The nanobody covered a largely hydrophobic surface of a STAS domain-containing protein from Bacteroidota, formed by helices, neighboring loops and the edge of a strand. All structures and binding outcomes described here were computed, not measured.

Target sequence: MKIKNENILLVPSKIKGEKKINITLRNELTIYSIESVKDKIFDAVKDYEQIIFDIKDVKNMDLSFVQLLYSVKITADTLNKKISFNVNLSDDIKTLFTNSDLSKVLI

Starting nanobody sequence: QVQLQESGGGLVQPGGSLRLSCAASGTDNTILMMGWYRQAPGKERELVASITLGGSTNYAESVEGRFTISRDNVKNTLYLQMNSLKPEDTAMYYCRDIFTDSWGQGTQVTVSS

Folding the sequences together gives this model.
Amino acid sequence: MKIKNENILLVPSKIKGEKKINITLRNELTIYSIESVKDKIFDAVKDYEQIIFDIKDVKNMDLSFVQLLYSVKITADTLNKKISFNVNLSDDIKTLFTNSDLSKVLI
Amino acid sequence: QVQLQESGGGLVQPGGSLRLSCAASGTDNTILMMGWYRQAPGKERELVASITLGGSTNYAESVEGRFTISRDNVKNTLYLQMNSLKPEDTAMYYCRDIFTDSWGQGTQVTVSS
Repeated sequence: MKIKNENILLVPSKIKGEKKINITLRNELTIYSIESVKDKIFDAVKDYEQIIFDIKDVKNMDLSFVQLLYSVKITADTLNKKISFNVNLSDDIKTLFTNSDLSKVLI
Repeated sequence: QVQLQESGGGLVQPGGSLRLSCAASGTDNTILMMGWYRQAPGKERELVASITLGGSTNYAESVEGRFTISRDNVKNTLYLQMNSLKPEDTAMYYCRDIFTDSWGQGTQVTVSS
């Protein structure tokens, strides 16, 4: 048995000649949980012409993950690749990020 | 497709303050990162400040200490508090959803005596 934590799924298009990949990110999106797969993400940006991120069913996310996605976007833009992000976070996850915002403490 | 609408620009004297707002609508996507950009006549558009969903900020060196970016994740609204304004801050200010490359139409800020 080798199926374990399913934080990332990379699915290339099966259509011949289409250089497109769908990358699903879910569950634990933190520096520790996706460090081992970040090279695969950057390889996908290099190897494909269109990269589609689906970010859903997230249980935890940190700043390092958002910074990784920003680096991926900048890399894709520099390489003139098509990149898109479909992001659906629950209200609980959005609230978690809002509570860490120090600018809301004023007055 | 996200719709971005800036407001709060205007004419202000040097040393004055303005607060810009950007309302985001028309999307089910979570907006992971937003920014304020500005473009003075004859110059390229430049980043002024950016903020992540989690509240981490980045500022252009020319505005650090004077401007404060913030966001309300419930209302999908981005803000820029602009203090100690200088004539060189005169520009059209744009809101951006960074990951989708979506831009607002802009709001003019003019700092002049």

Residues were numbered sequentially along each chain, not by an antibody scheme. The binder's CDR1 lay along the target strand at V87, CDR2 met target L63 and F97, and CDR3 rested against target Y70 and K73. Each step mutated the best binder so far, called the reference.

Step 1, L32G+T52I, changed a leucine resting on target V87 and a threonine grazing target L63 and V66. In the prediction, the variant behaved as a severely compromised binder and was dropped. It could not be placed reliably. Glycine may have removed packing and loosened CDR1, but the mutations were not separated.

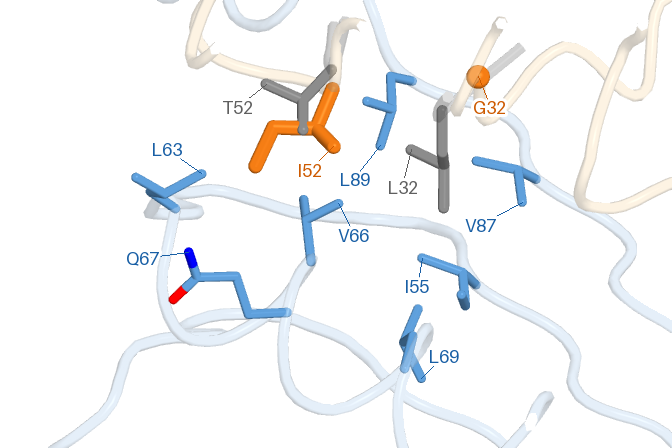
L32G+T52I laid onto the reference pose, with old side chains gray, new ones orange and target residues, including L63, V66 and V87, blue. Each close-up shows one of several predicted models, with close polar atoms joined by dashes; the text counts only contacts that most of the models share.

Step 2, L53I+T100S, altered a leucine lying against target F97 and a CDR3 threonine with no lasting contact. There was reason to expect stronger binding, and the variant became the reference. Binder I53 still met F97 and S100 remained free of the target, so the contacts did not explain the gain.

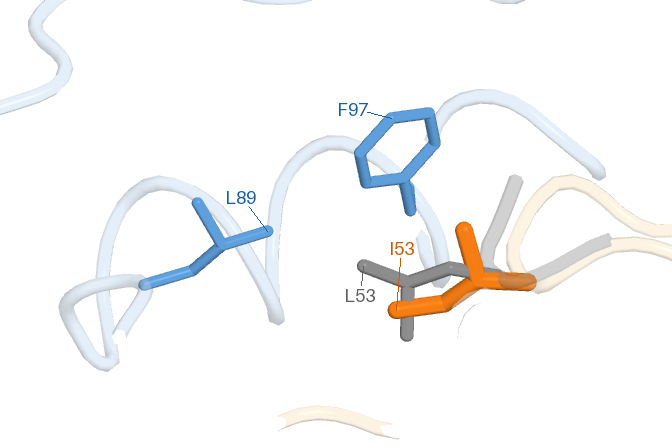
L53I beside target L89 and F97.

Step 3, G55P+S56A, replaced a CDR2 glycine that brushed target D101 and a serine set against target L63. The variant was predicted to perform better than the reference and replaced it. Binder P55 rested on target S103, while A56 only skimmed L63. Proline may have stiffened the loop favorably, although either mutation could have been responsible.

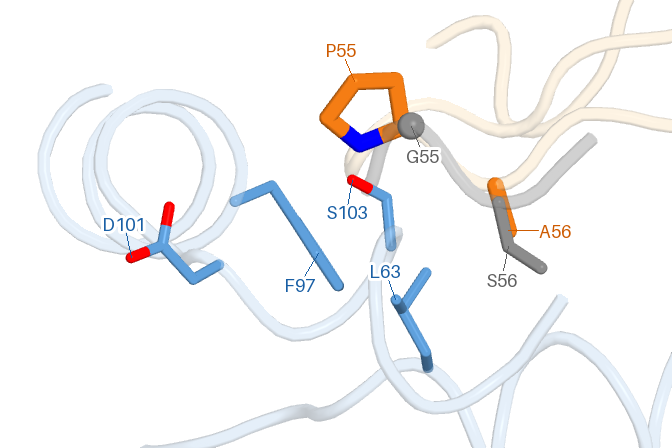
G55P+S56A with target L63, F97, D101 and S103.

Step 4, T30S+P55R, changed that proline and a threonine that hydrogen-bonded to the target backbone and touched V87, L89 and K94. As modeled, the mutant looked like a large setback and was discarded. Binder S30 kept the hydrogen bonds but lost K94, and R55 merely grazed target F97 and T98. Reduced packing at either site was a plausible cause.

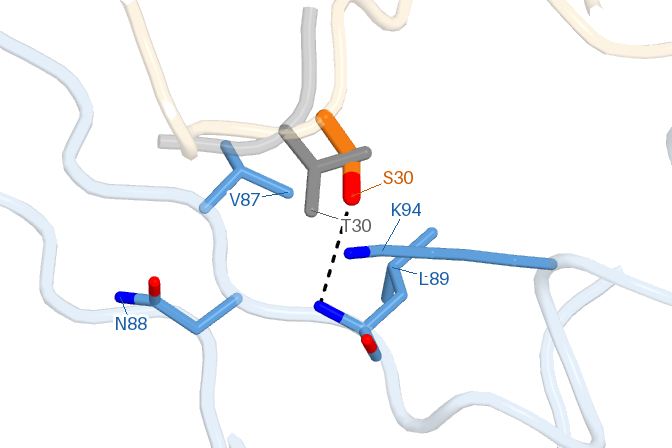
T30S near target V87, N88, L89 and K94.

Step 5, N29F+I98D, replaced an asparagine hydrogen-bonded to the backbone of target V87 and an isoleucine leaning on target Y70. The variant was computed to be a far worse binder than the reference, which stood. In a different pose, binder F29 had no stable contact, while D98 touched and hydrogen-bonded to Y70. That bond probably could not offset losing the strand bond or placing a charge against a hydrophobic surface.

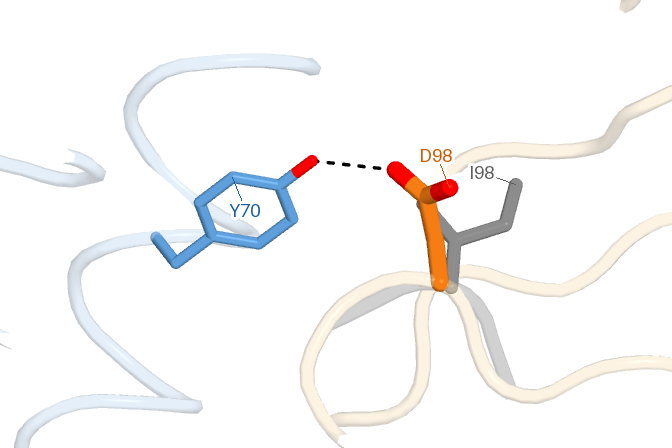
I98D at target Y70, with the old binder laid onto the new pose.

Step 6, G54M, added a side chain where glycine had scarcely reached target L63 and F97. The variant behaved as an improved binder in the model and became the reference. Binder M54 nestled against target M61, D62, L63, V66 and F97. Its flexible, nonpolar side chain likely filled space that glycine had left empty.

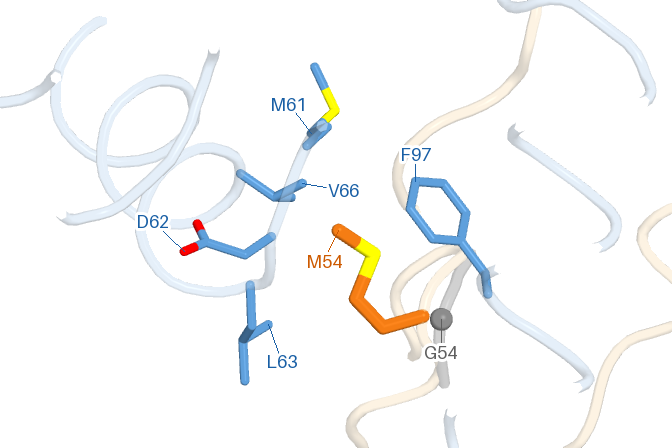
G54M among target M61, D62, L63, V66 and F97.

Step 7, M33V+I98D, changed CDR1 and CDR3 residues that both lay against target Y70. Binding was expected to be much weaker, and neither mutation was kept. The binder sat differently, with V33 on target Y70, S71 and I74, and D98 again hydrogen-bonded to Y70. The repeated change of pose cast suspicion on aspartate, though it was never tested alone.

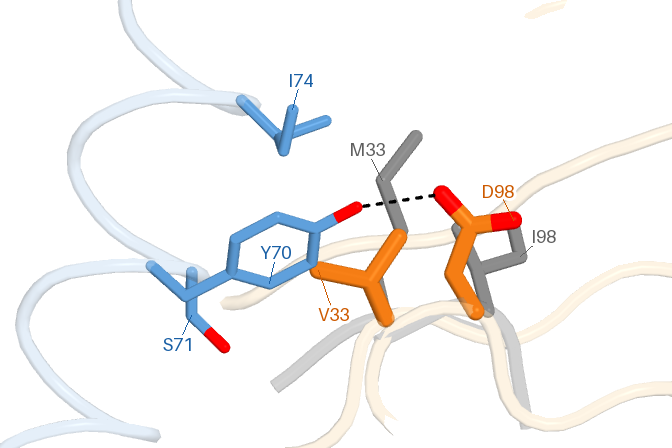
M33V+I98D near target Y70, S71 and I74, with the old binder laid onto the new pose.

Step 8, F99Y+D101E, altered a phenylalanine seated among target L69, Y70, K73 and F85, and a binder aspartate salt-bridged to K73 near target D77. The variant was predicted to perform far worse and was set aside. The pose shifted, with binder Y99 keeping those neighbors and hydrogen-bonding to the backbone of target V66 and Y70. Binder E101 touched K73 and retained the bridge. These contacts did not explain the loss, although the added bulk may have strained the fit.

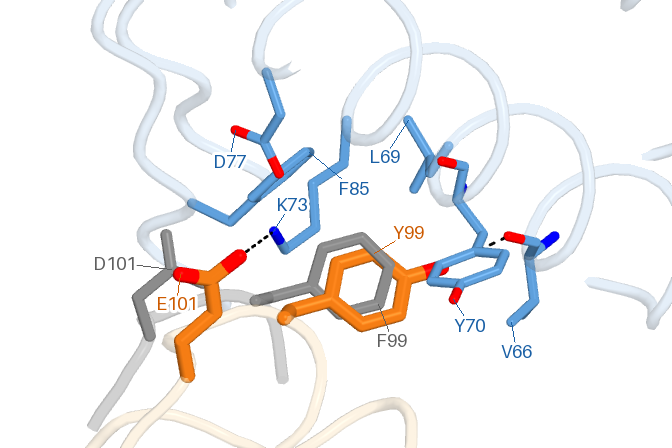
F99Y+D101E with target V66, L69, Y70, K73, D77 and F85.

Step 9, I53L+R96W, restored leucine against target F97 and removed an arginine near the like charge of target K73. The mutant looked much poorer in the prediction, so the reference stayed. Binder L53 still touched F97, and W96 made no persistent contact. Relieving the repulsion was evidently not enough, and tryptophan may have disturbed the base of CDR3.

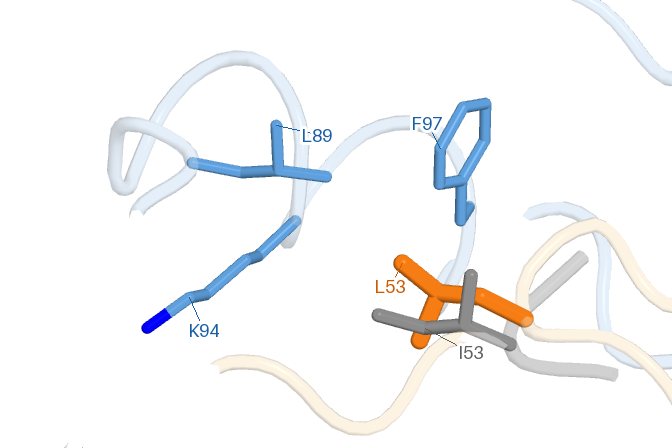
I53L beside target L89, K94 and F97.

Step 10, D28R, reversed the charge of a CDR1 residue that lightly touched target V87 and N88. The variant was a far worse predicted binder and was rejected. No dependable pose emerged. Such marginal contacts did not account for the loss, suggesting a role for aspartate in loop shape or charge balance.

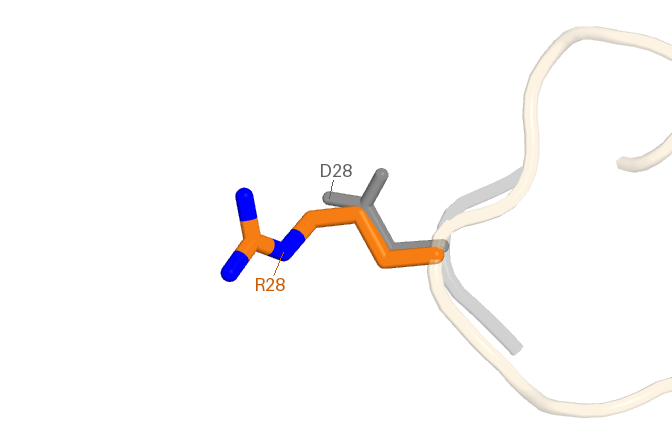
D28R laid onto the reference pose, with no target residue close enough to draw.

Step 11, N29I, replaced an asparagine that by then touched target N86 and hydrogen-bonded to the backbone of target F85 and V87. The modeled variant behaved as a badly compromised binder and was dropped. Its placement was uncertain. Isoleucine's side chain cannot form hydrogen bonds, which probably cost CDR1 its hold on the strand.

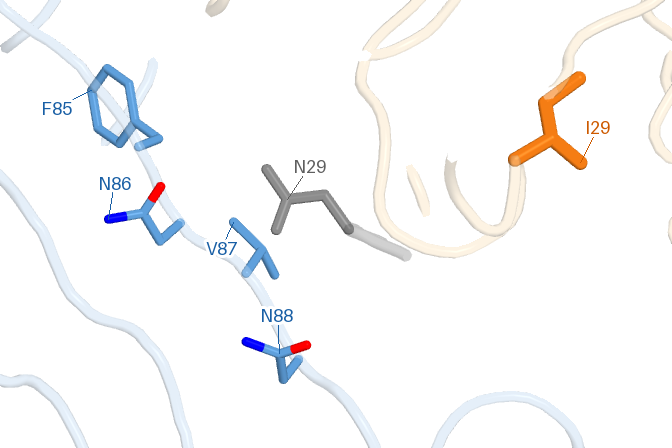
N29I laid onto the reference pose beside target F85, N86, V87 and N88.

Step 12, T52L+M54G, changed a threonine now resting on target L63 and V66, and the methionine lodged between those residues and target F97. There was reason to expect weaker binding, and the reference was retained. In a shifted pose, binder L52 met only L63, G54 just brushed F97, and A56 lost its hold on L63. This was consistent with methionine supporting the CDR2 interface, although T52L may have contributed.

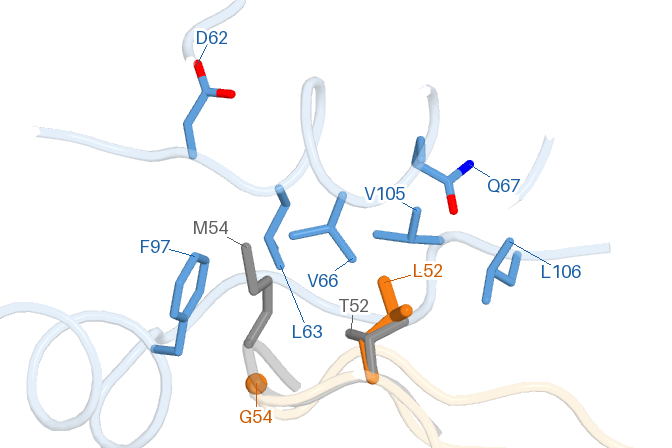
T52L+M54G with target residues including D62, L63, V66 and F97.

Step 13, L32F, enlarged the leucine on target V87. The variant was computed to perform far worse than the reference and was discarded. Binder F32 reached target I55, M61, L69 and L89 as well as V87, but the pose shifted. The ring may have gained these contacts by displacing the rest of the interface.

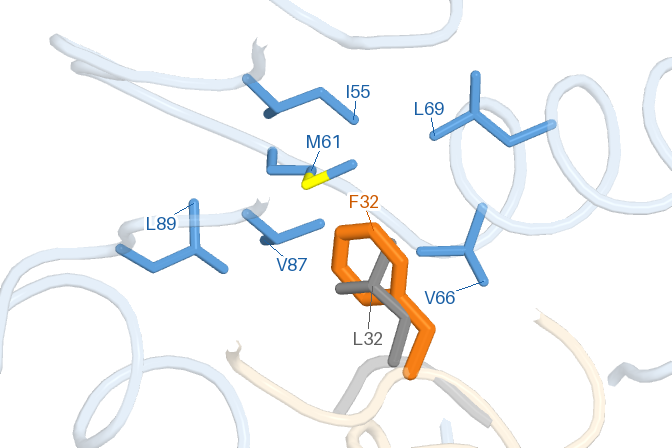
L32F among target I55, M61, V66, L69, V87 and L89.

Step 14, F99E, put an acid in place of the ring held by target L69, Y70, K73 and F85. In the prediction, the mutant looked like a major setback and was not kept. It had no trustworthy pose. Glutamate likely sacrificed aromatic packing while bringing a charge into mostly nonpolar surroundings.

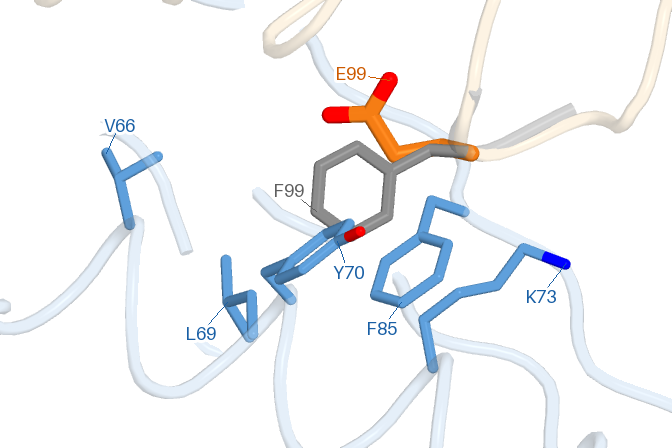
F99E with target V66, L69, Y70, K73 and F85.

Step 15, L32W+P55K, replaced the leucine on target V87 and the proline, which now lay against target D101. The variant was a far worse binder as modeled, leaving the reference unchanged. Its pose was unresolved. Crowding by tryptophan would agree with the L32F result, but the lysine's share was unknown.

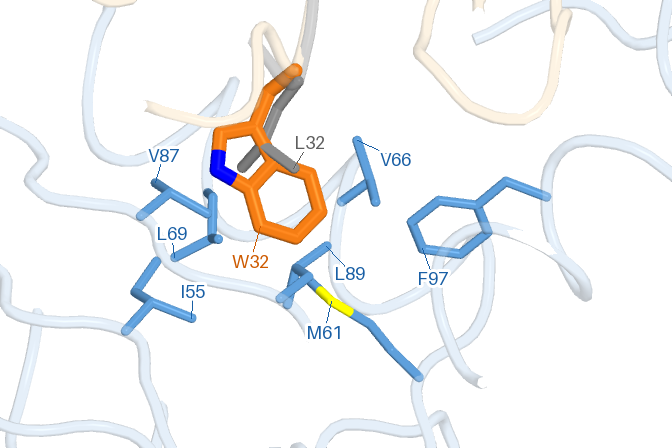
L32W with target residues including I55, M61, V87 and L89.

Step 16, P55L+D101T, removed the proline touching target D101 and the binder's own D101, the salt-bridge partner of target K73. The variant behaved as a weaker binder in the prediction and was rejected. Neither new residue kept a steady contact, so lost packing, the lost charge pair or both probably mattered.

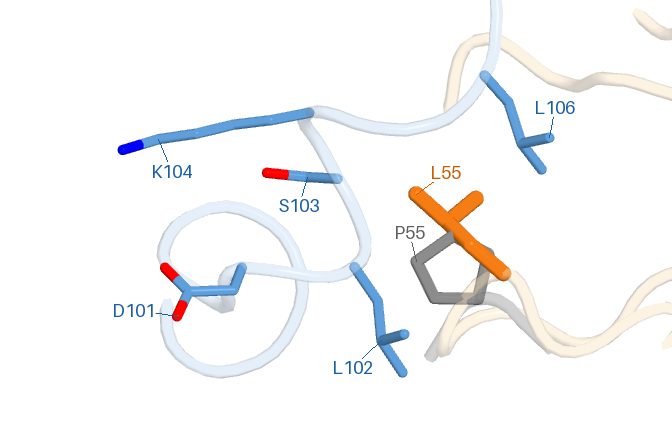
P55L near target D101, L102, S103, K104 and L106.

The best design was the reference from step 6, L53I+G54M+G55P+S56A+T100S, which was predicted to bind far better than the start through a confidently modeled interface.

Final sequence: QVQLQESGGGLVQPGGSLRLSCAASGTDNTILMMGWYRQAPGKERELVASITIMPATNYAESVEGRFTISRDNVKNTLYLQMNSLKPEDTAMYYCRDIFSDSWGQGTQVTVSS

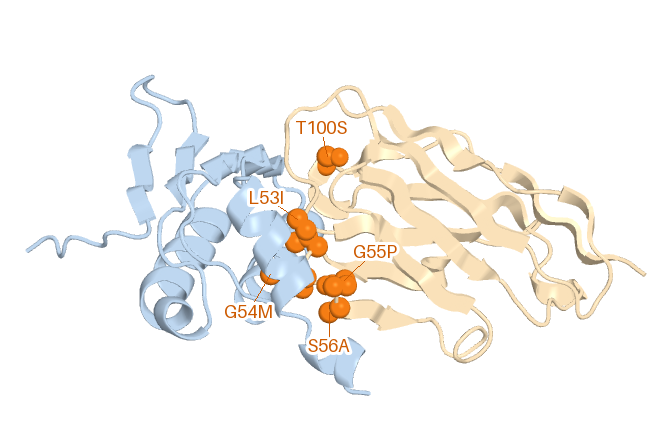
The final complex, with the target pale blue, the binder pale orange and side chains differing from the start as orange spheres.

The predictions favored a binder that combined hydrogen bonds to the target strand with closely fitted nonpolar packing. In CDR1, this meant polar N29 and T30 along the target backbone from F85 to L89, a medium-sized L32 on target V87, and retention of D28. In CDR2, it meant a long, flexible hydrophobic residue at 54 reaching target L63, V66 and F97, the only gain traced to a single mutation, flanked by T52, I53, P55 and A56. Around target Y70 and K73, it meant nonpolar M33 and I98, aromatic F99 and acidic D101 on the binder.

The predictions disfavored arginine at binder position 28, a nonpolar residue at 29, an aromatic ring at 32 and an acid at 99. On the weaker evidence of paired mutations, they also argued against glycine at 32, aspartate at 98 and replacing P55. Added contacts or hydrogen bonds brought no predicted benefit when the binder's pose moved with them.